Designing a minibinder against a sunflower DUF4283 protein

Let us begin with a tryptophan. It sat on a strand of our target, a DUF4283 domain-containing protein from Helianthus annuus, and our 80-residue minibinder both paired with its backbone and draped a loop over it. The structures and effects I describe came from a structure prediction model, and real binding may differ.

Here is the target: MEDDVLVLDPSISSLAFFYGKGAVGRTLGFQELRSLKASLMEAGFGGASIQYLGGLSVLVSFDNEEMLSKLLIEKESWSRWFSSFQPWLGQALPYERLAWVNIHGVPPHLVSRSVFDLIGNIYGKVVHSSQFLDSDGDLSYDRLGILLDSGNKVNGLLISVGKIRDIRCG

And here is the starting binder: GKYYWNVIFVTEEEPDENGEGPNPFKPPPPKSKSPRDSLNNRIFDTKEEFLEGLEELKQVLRDYGFSEEQIDKAEKEILQ

Computed backbone of the complex, before any changes:
Amino acid sequence: MEDDVLVLDPSISSLAFFYGKGAVGRTLGFQELRSLKASLMEAGFGGASIQYLGGLSVLVSFDNEEMLSKLLIEKESWSRWFSSFQPWLGQALPYERLAWVNIHGVPPHLVSRSVFDLIGNIYGKVVHSSQFLDSDGDLSYDRLGILLDSGNKVNGLLISVGKIRDIRCG
Amino acid sequence: GKYYWNVIFVTEEEPDENGEGPNPFKPPPPKSKSPRDSLNNRIFDTKEEFLEGLEELKQVLRDYGFSEEQIDKAEKEILQ
């Protein structure tokens, strides 16, 4: 497909109503992201509104601007949840998306959490794995949450010949 | 002599019925029993049967959406 280029008007202001009223953060991991609102509430930052931006990133706002200022004032205030946290000014964010990925065909003698994580990490950063050994579930495949830095669909083939090789790299 | 291959394939889940991808604020669905694909349990007694099976494998991979380039690389690895 020969794509036409879409040229966006530079005057378009993304989420401008959050300027001065919100902060963009990237959480430390999937668990911190999933539990973010509850964890903020327990720490005294109740009333947070959280907008998901993709990957591990969120926009955080409060009706009470003092609450946002308290969270922003020192790294110690936010570093338990975020690797970065700064006022939203419409800044460009690196592309990052979360995807669920299924891995099929691992021979039974190689099935393990570490093998599935190793395979997943070929394609992106694994941020969520099933609780492999605590489940009565199906061990013939695994489903992982991975962070991807492109919009390209994950579609990988590997050959197992006593060892697992990534045929996309070889 | 026996001939076989073992292929591991990694696929991205499609968006849900509402067109939405993963929602990190909800638990992922429980891992359910998946259909087993028997692609890796085939053992061939002759090279001819193996090559016929390989053509079948290549078509299955096309149906899963793998590119001809990926399939050619896999074929070369299998035939080494």

That tryptophan was the target's Trp100. Binder residues 6 to 13 formed an extended segment, with backbone hydrogen bonds to the target's Trp100, Asn102 and His104 on one side and to its Val154, Gly156, Leu158 and Ser160 on the other. A long binder loop then crossed the target from Leu33 and Tyr52 to Tyr141, while binder helices covered the target's Leu157 and Ile159. Every substitution was made in the binder, and each candidate was compared with the best design so far, which I will call the parent.

The first candidate was p.Val10Gln. Val10, on the pairing strand, rested against the target's Ile103 and Tyr123 and shared a backbone hydrogen bond with its Gly156. Under this substitution, predicted binding was essentially unaffected, and the parent stayed. Glutamine kept those contacts, reached the target's Ile119 and hydrogen-bonded to Tyr123. Perhaps the new bond only repaid the cost of burying a polar group.

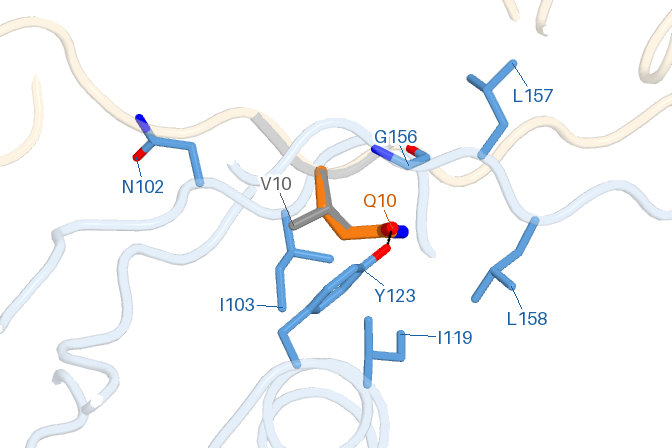
The p.Val10Gln substitution, with the old side chain in gray, the new one in orange, and target residues including Ile103, Ile119 and Tyr123 in blue. Only one of the repeated predictions is pictured each time, with dashes for its possible hydrogen bonds; only those that persist from model to model count as bonds in the text.

Next came p.Lys31Phe, in the long loop. Lys31 lay against the target's Tyr141 and hydrogen-bonded to the backbone there and at Asp138. In this model, the substitution appeared to leave the binder no better or worse at binding, and it was dropped. Phenylalanine touched the target's Ser135, Tyr141 and Arg143, so its broad ring may have made up for the lost hydrogen bonds.

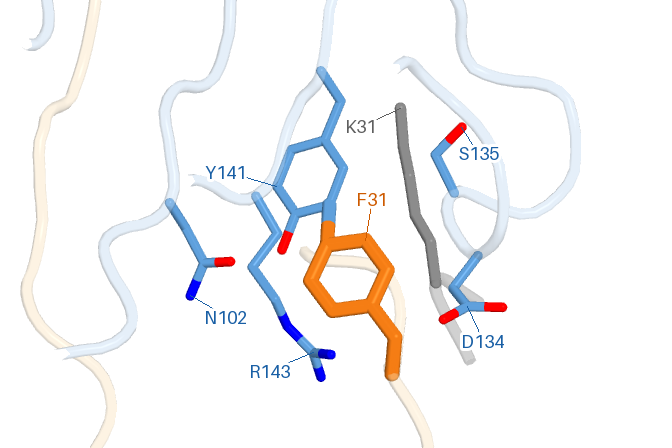
The p.Lys31Phe substitution near the target's Ser135, Tyr141 and Arg143, with the old binder laid onto the new pose.

The following candidate combined p.Ile8Lys and p.Thr11Ile. Ile8, just before the pairing strand, nestled against the target's Val106 and Leu158 and bonded to the latter's backbone; Thr11, within the strand, paired with the target's Asn102. Here, predicted binding suffered badly, and neither change was kept. The model could no longer place the binder with confidence. Forcing a charge into a hydrophobic site is a plausible cause, but the two substitutions were never tested apart.

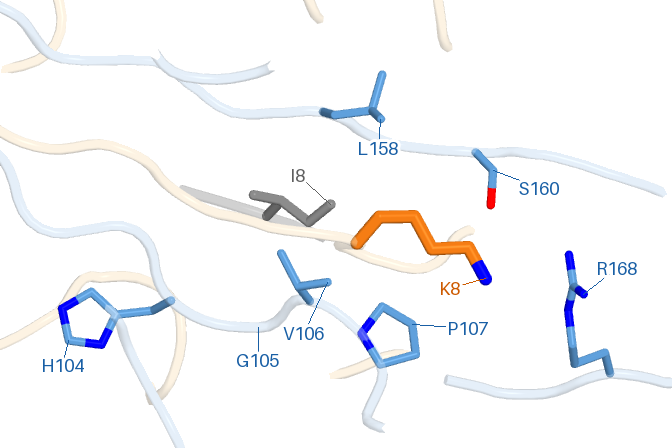
The p.Ile8Lys substitution, with the target's Val106, Pro107 and Leu158.

With p.Ser32Arg we returned to the loop, where the backbone of Ser32 hydrogen-bonded to the target's Tyr141. Set against the parent, the variant was indistinguishable in predicted binding and was not retained. Arginine only grazed Tyr141, while the binder's Lys31 gained contact with the target's Asp142. The longer side chain apparently found little to hold.

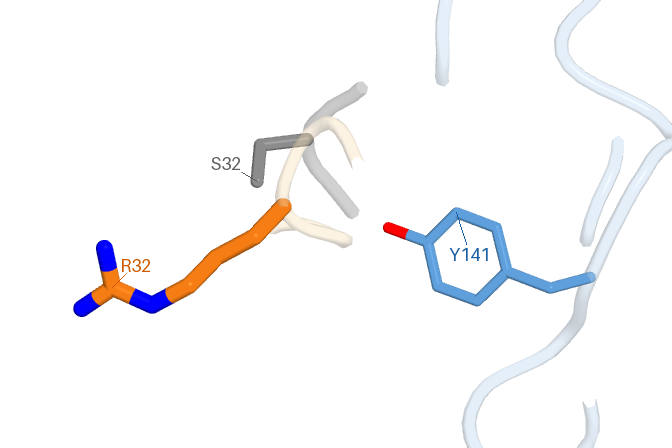
The p.Ser32Arg substitution beside the target's Tyr141.

Then came p.Gln70Thr, in the third helix, where Gln70 hydrogen-bonded to the backbone of the target's Asn155. The model judged it likely neutral for binding, so glutamine stayed. Threonine instead touched the target's Leu157, as did the binder's Val7, while the binder's Pro29 lost its packing against the target's Arg143. These small exchanges may have cancelled out.

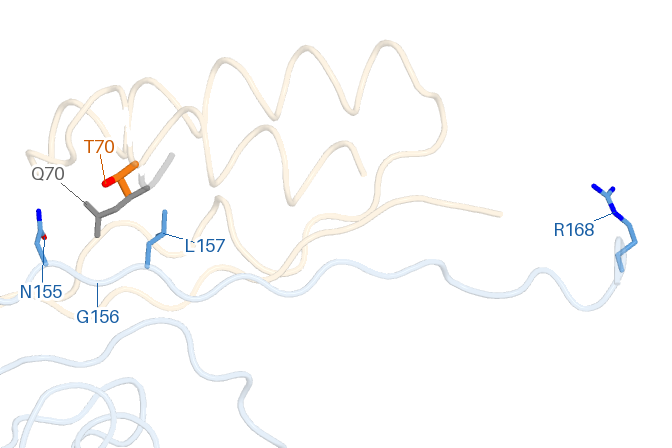
The p.Gln70Thr substitution, with the target's Asn155, Gly156 and Leu157.

Further along that helix, p.Glu77Phe replaced a glutamate that just brushed the target's Ile159. For this variant, computed affinity stayed level, and the parent was unchanged. The ring did settle against Ile159, a reasonable hydrophobic match, which suggests that extra packing at this spot counted for little.

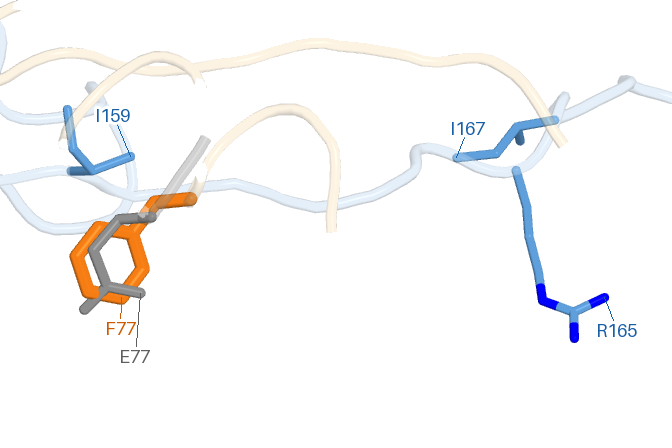
The p.Glu77Phe substitution, with the target's Ile159, Arg165 and Ile167.

Now consider p.Ser34Asp. Ser34, in the long loop, leaned on the target's Tyr141 and used its backbone to hydrogen-bond to the target's Asp138. Under this substitution, predicted binding was better, and the candidate became the parent. Aspartate lay against the target's His104 instead. Elsewhere, the binder's Val7 and Phe9 gained contact with the target's Leu157, Pro24 took over from Pro22 at the target's Leu98, and the binder's Asn40 lost a hydrogen bond. Such scattered changes suggest that the binder had resettled as a whole.

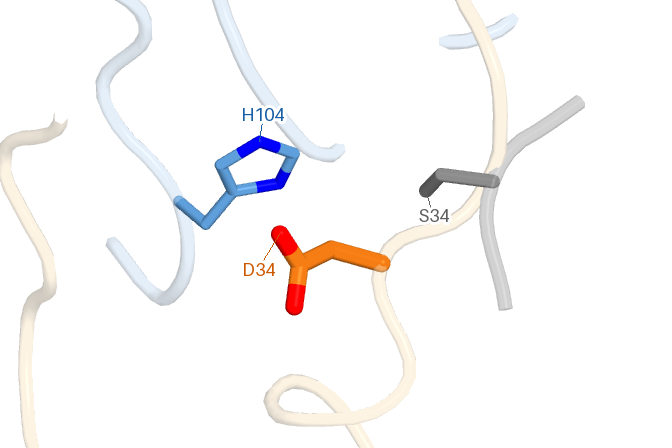
The p.Ser34Asp substitution near the target's His104, with the old binder laid onto the new pose.

On that parent, p.Val7Ile was paired with p.Glu77Asn. Val7, in the extended segment, touched the target's Leu157 and Ile159, and the helical Glu77 now rested on Ile159 too. In the model, the pair seemed to make binding neither better nor worse, and it was set aside. Isoleucine kept only Leu157, while asparagine still met Ile159. Neither seemed to offer the target anything new.

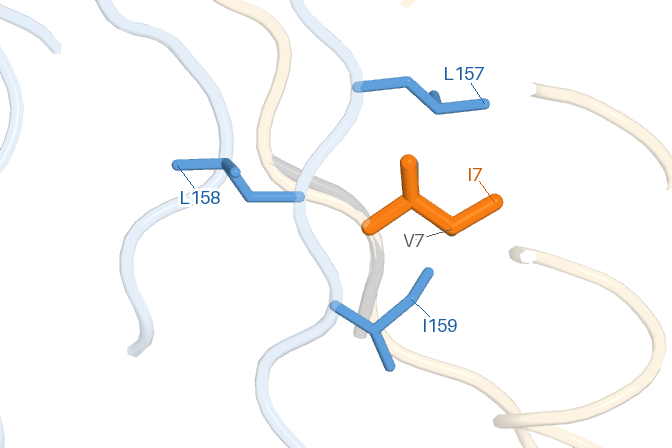
The p.Val7Ile substitution, with the target's Leu157, Leu158 and Ile159.

Position 31 came up again with p.Lys31Ser. The lysine still held the target's Tyr141 and by now formed a salt bridge with its Asp142. On this change, modelled binding suffered, so lysine remained. Serine touched Tyr141 and hydrogen-bonded to the target's Asp136, but the salt bridge and the bond to the Tyr141 backbone were gone. Since uncharged phenylalanine had been tolerated, albeit in an earlier parent, I would suspect lost size and reach more than lost charge.

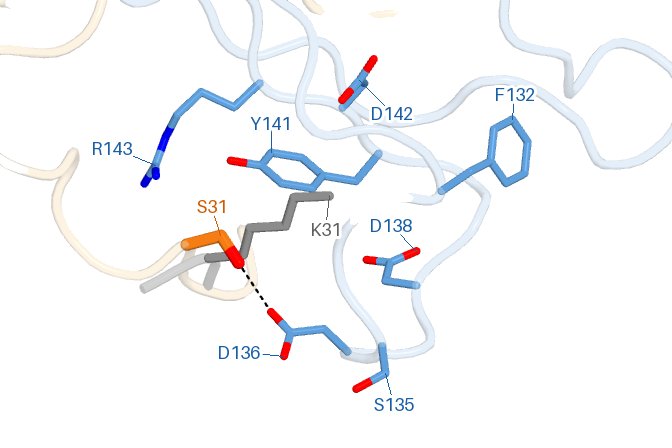
The p.Lys31Ser substitution, with the target's Asp136, Tyr141 and Asp142.

Back on the strand, p.Phe9Trp changed a residue that paired with the backbone of the target's His104 and lay against both that histidine and Leu157. Compared with the parent, its predicted binding proved much the same, and it was not adopted. Tryptophan kept the His104 contacts but let go of Leu157. The backbone pairing, which either aromatic residue could supply, may have mattered more than ring size.

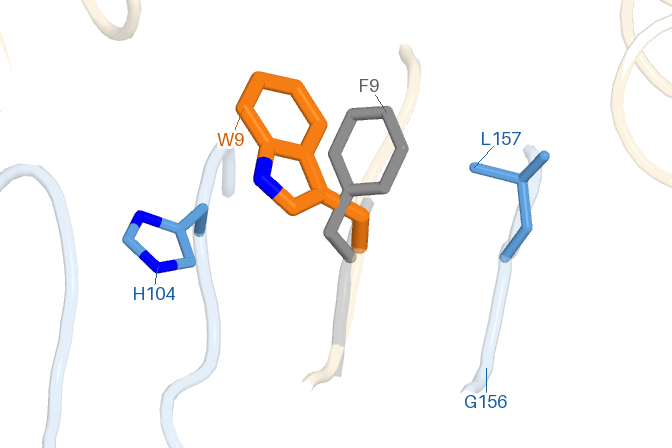
The p.Phe9Trp substitution, with the target's His104, Gly156 and Leu157.

Next was p.Asn23Phe, at a loop residue that made only glancing contact with the target's Trp100. The prediction was that it was likely detrimental to binding, and asparagine stayed. The ring did reach the target's Tyr52, Leu98, Ala99 and Trp100. However, its binder neighbors gave ground, Pro22 losing Trp100 and Pro24 losing the target's Phe30. The new contacts may have come at the price of unseating the loop.

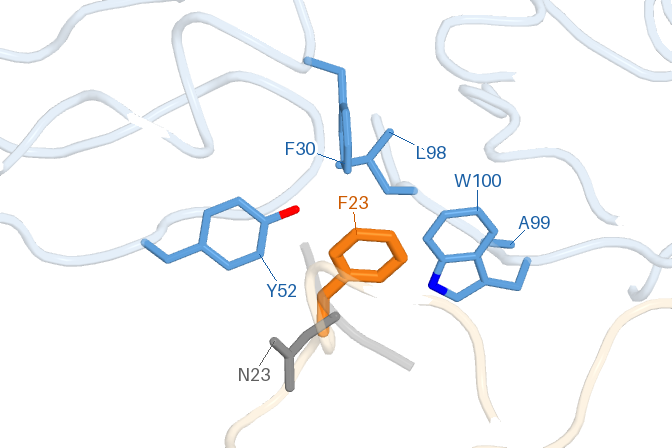
The p.Asn23Phe substitution, with the target's Phe30, Tyr52, Leu98, Ala99 and Trp100.

Near the amino terminus, p.Lys2Glu arrived with p.Trp5Leu. Lys2 scarcely reached the target's Arg165, and Trp5, on the first strand, had no lasting target contact. For this variant, predicted affinity rose, and both substitutions passed into the new parent. Neither new residue held on to the target, so their own contacts do not explain the gain. Among shifts elsewhere, the binder's Asn41 bonded to the backbone of the target's Gly105 and Tyr64 met the target's His104, while the binder's Asn6 lost its backbone pairing. The effect may have been indirect, and I cannot credit either substitution alone.

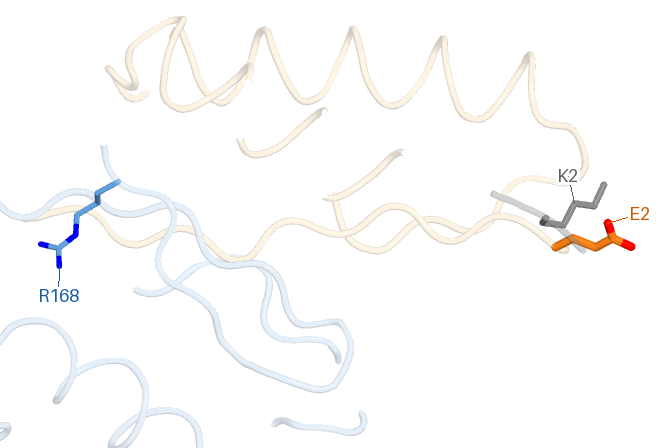
The p.Lys2Glu substitution, with the target's Arg168.

Then p.Asp34Ser restored the original loop residue, at a point when Asp34 no longer touched the target consistently. Under this reversal, predicted binding was worse, and aspartate was kept. Serine merely skimmed the target's Asp138. Aspartate had thus been preferred with or without its His104 contact. It may have helped shape the binder's loop leading into the first helix.

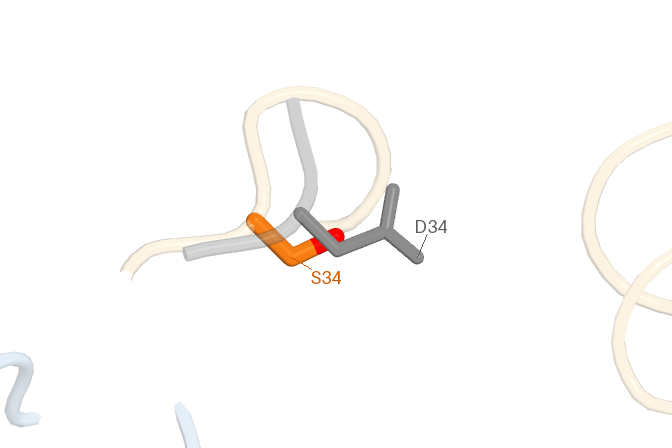
The p.Asp34Ser substitution, with no target residue close enough to be drawn.

On the third strand, p.Ile43Val shortened a residue with no regular partner on the target. In this model, it appeared to leave binding where it was, and the parent stood. Valine found no partner either, as one might expect of so modest a trim.

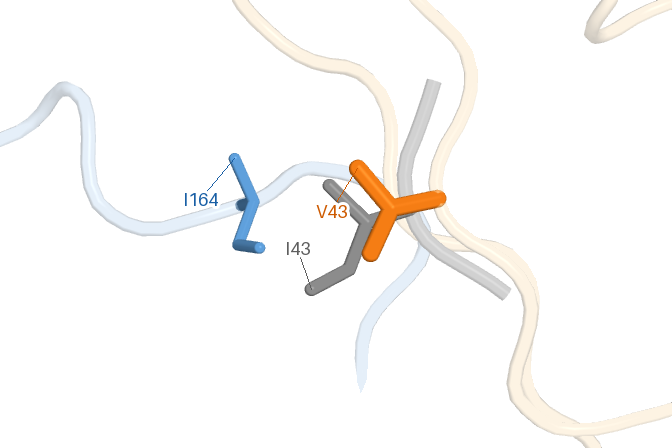
The p.Ile43Val substitution, with the target's Ile164.

In the long loop, p.Pro22Phe replaced a proline lying across the target's Leu98, Ala99 and Trp100. With this substitution, predicted binding improved, and the candidate became the parent. Phenylalanine kept those contacts and took over the target's Phe30 from the binder's Pro24. Further along, the binder's Lys33 gained a salt bridge to the target's Asp138, as Lys31 lost its hydrogen bond there. Unlike position 23, position 22 already sat on this hydrophobic patch, so a ring could probably extend the coverage with less disruption.

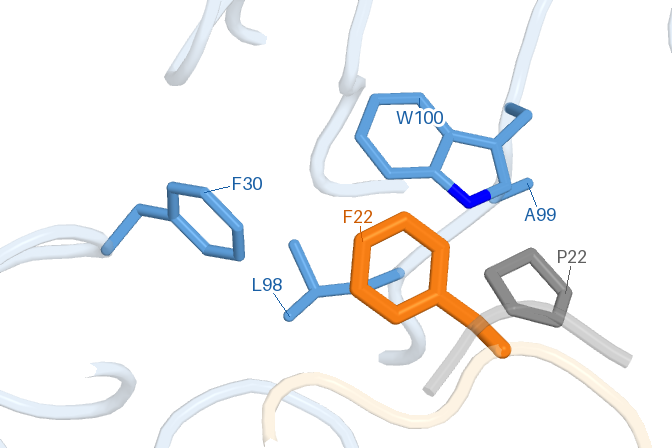
The p.Pro22Phe substitution, with the target's Phe30, Leu98, Ala99 and Trp100.

Just past the pairing strand, p.Glu14Asp altered a residue that formed a salt bridge with the target's Lys153. Set against the parent, the variant could not be told apart in computed binding, and glutamate stayed. Aspartate made the same bridge, suggesting that the flexible lysine could accommodate either length.

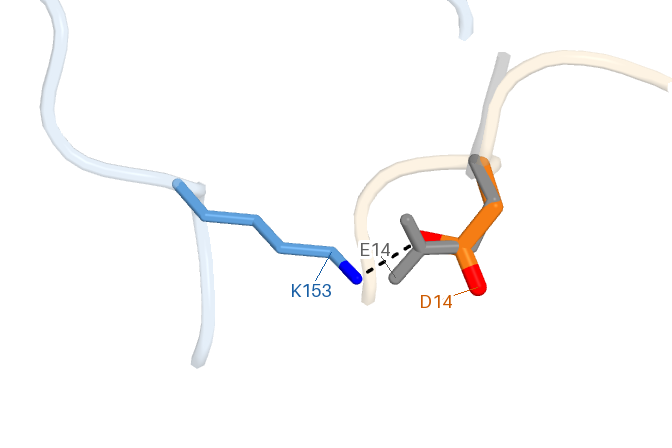
The p.Glu14Asp substitution beside the target's Lys153.

On the first strand, p.Tyr3Phe removed the hydroxyl from a residue without sustained target contact. It was predicted to be about neutral for binding and was not carried forward. Phenylalanine likewise stayed off the target, so the hydroxyl presumably contributed little.

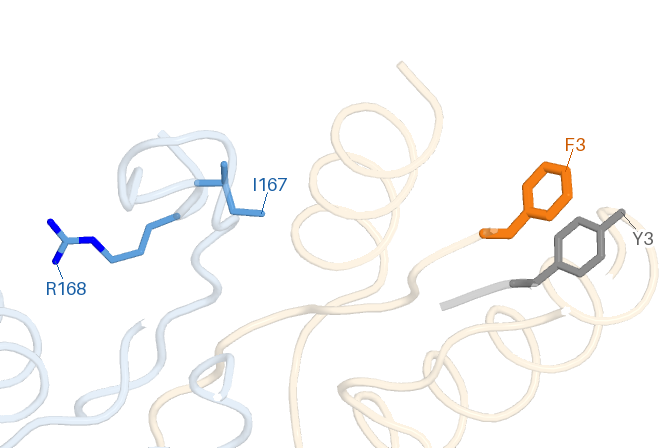
The p.Tyr3Phe substitution, with the target's Ile167 and Arg168.

The best design overall therefore carried p.Lys2Glu, p.Trp5Leu, p.Pro22Phe and p.Ser34Asp. It was predicted to bind far better than the starting design, and its interface was modelled with confidence.

Here is its sequence: GEYYLNVIFVTEEEPDENGEGFNPFKPPPPKSKDPRDSLNNRIFDTKEEFLEGLEELKQVLRDYGFSEEQIDKAEKEILQ

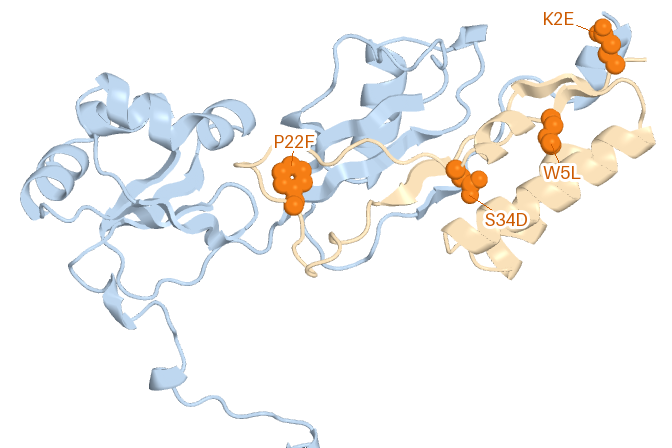
The whole final complex, with the target in pale blue, the binder in pale orange, and the side chains that differ from the start as orange spheres.

So what did this target want? The predictions favored a binder strand paired along both edges, with hydrophobic Ile8 against the target's Val106 and Leu158, an aromatic residue at position 9, and either valine or glutamine at 10. Acidic binder residues at 12, 13 and 14 met the target's Arg97, Arg143 and Lys153 respectively, though only position 14 was varied. The binder's Leu61 and Phe66, also untested, covered the target's Leu157.

In the binder's loop, the predictions favored phenylalanine at 22, over the target's Phe30 and Trp100, and a large side chain at 31, against the target's Tyr141. They also favored aspartate at 34 and the pair of Glu2 and Leu5, none of which gripped the target in the end. They argued against a bulky ring at 23, against serine at 31 or 34, and most strongly against combining lysine at 8 with isoleucine at 11.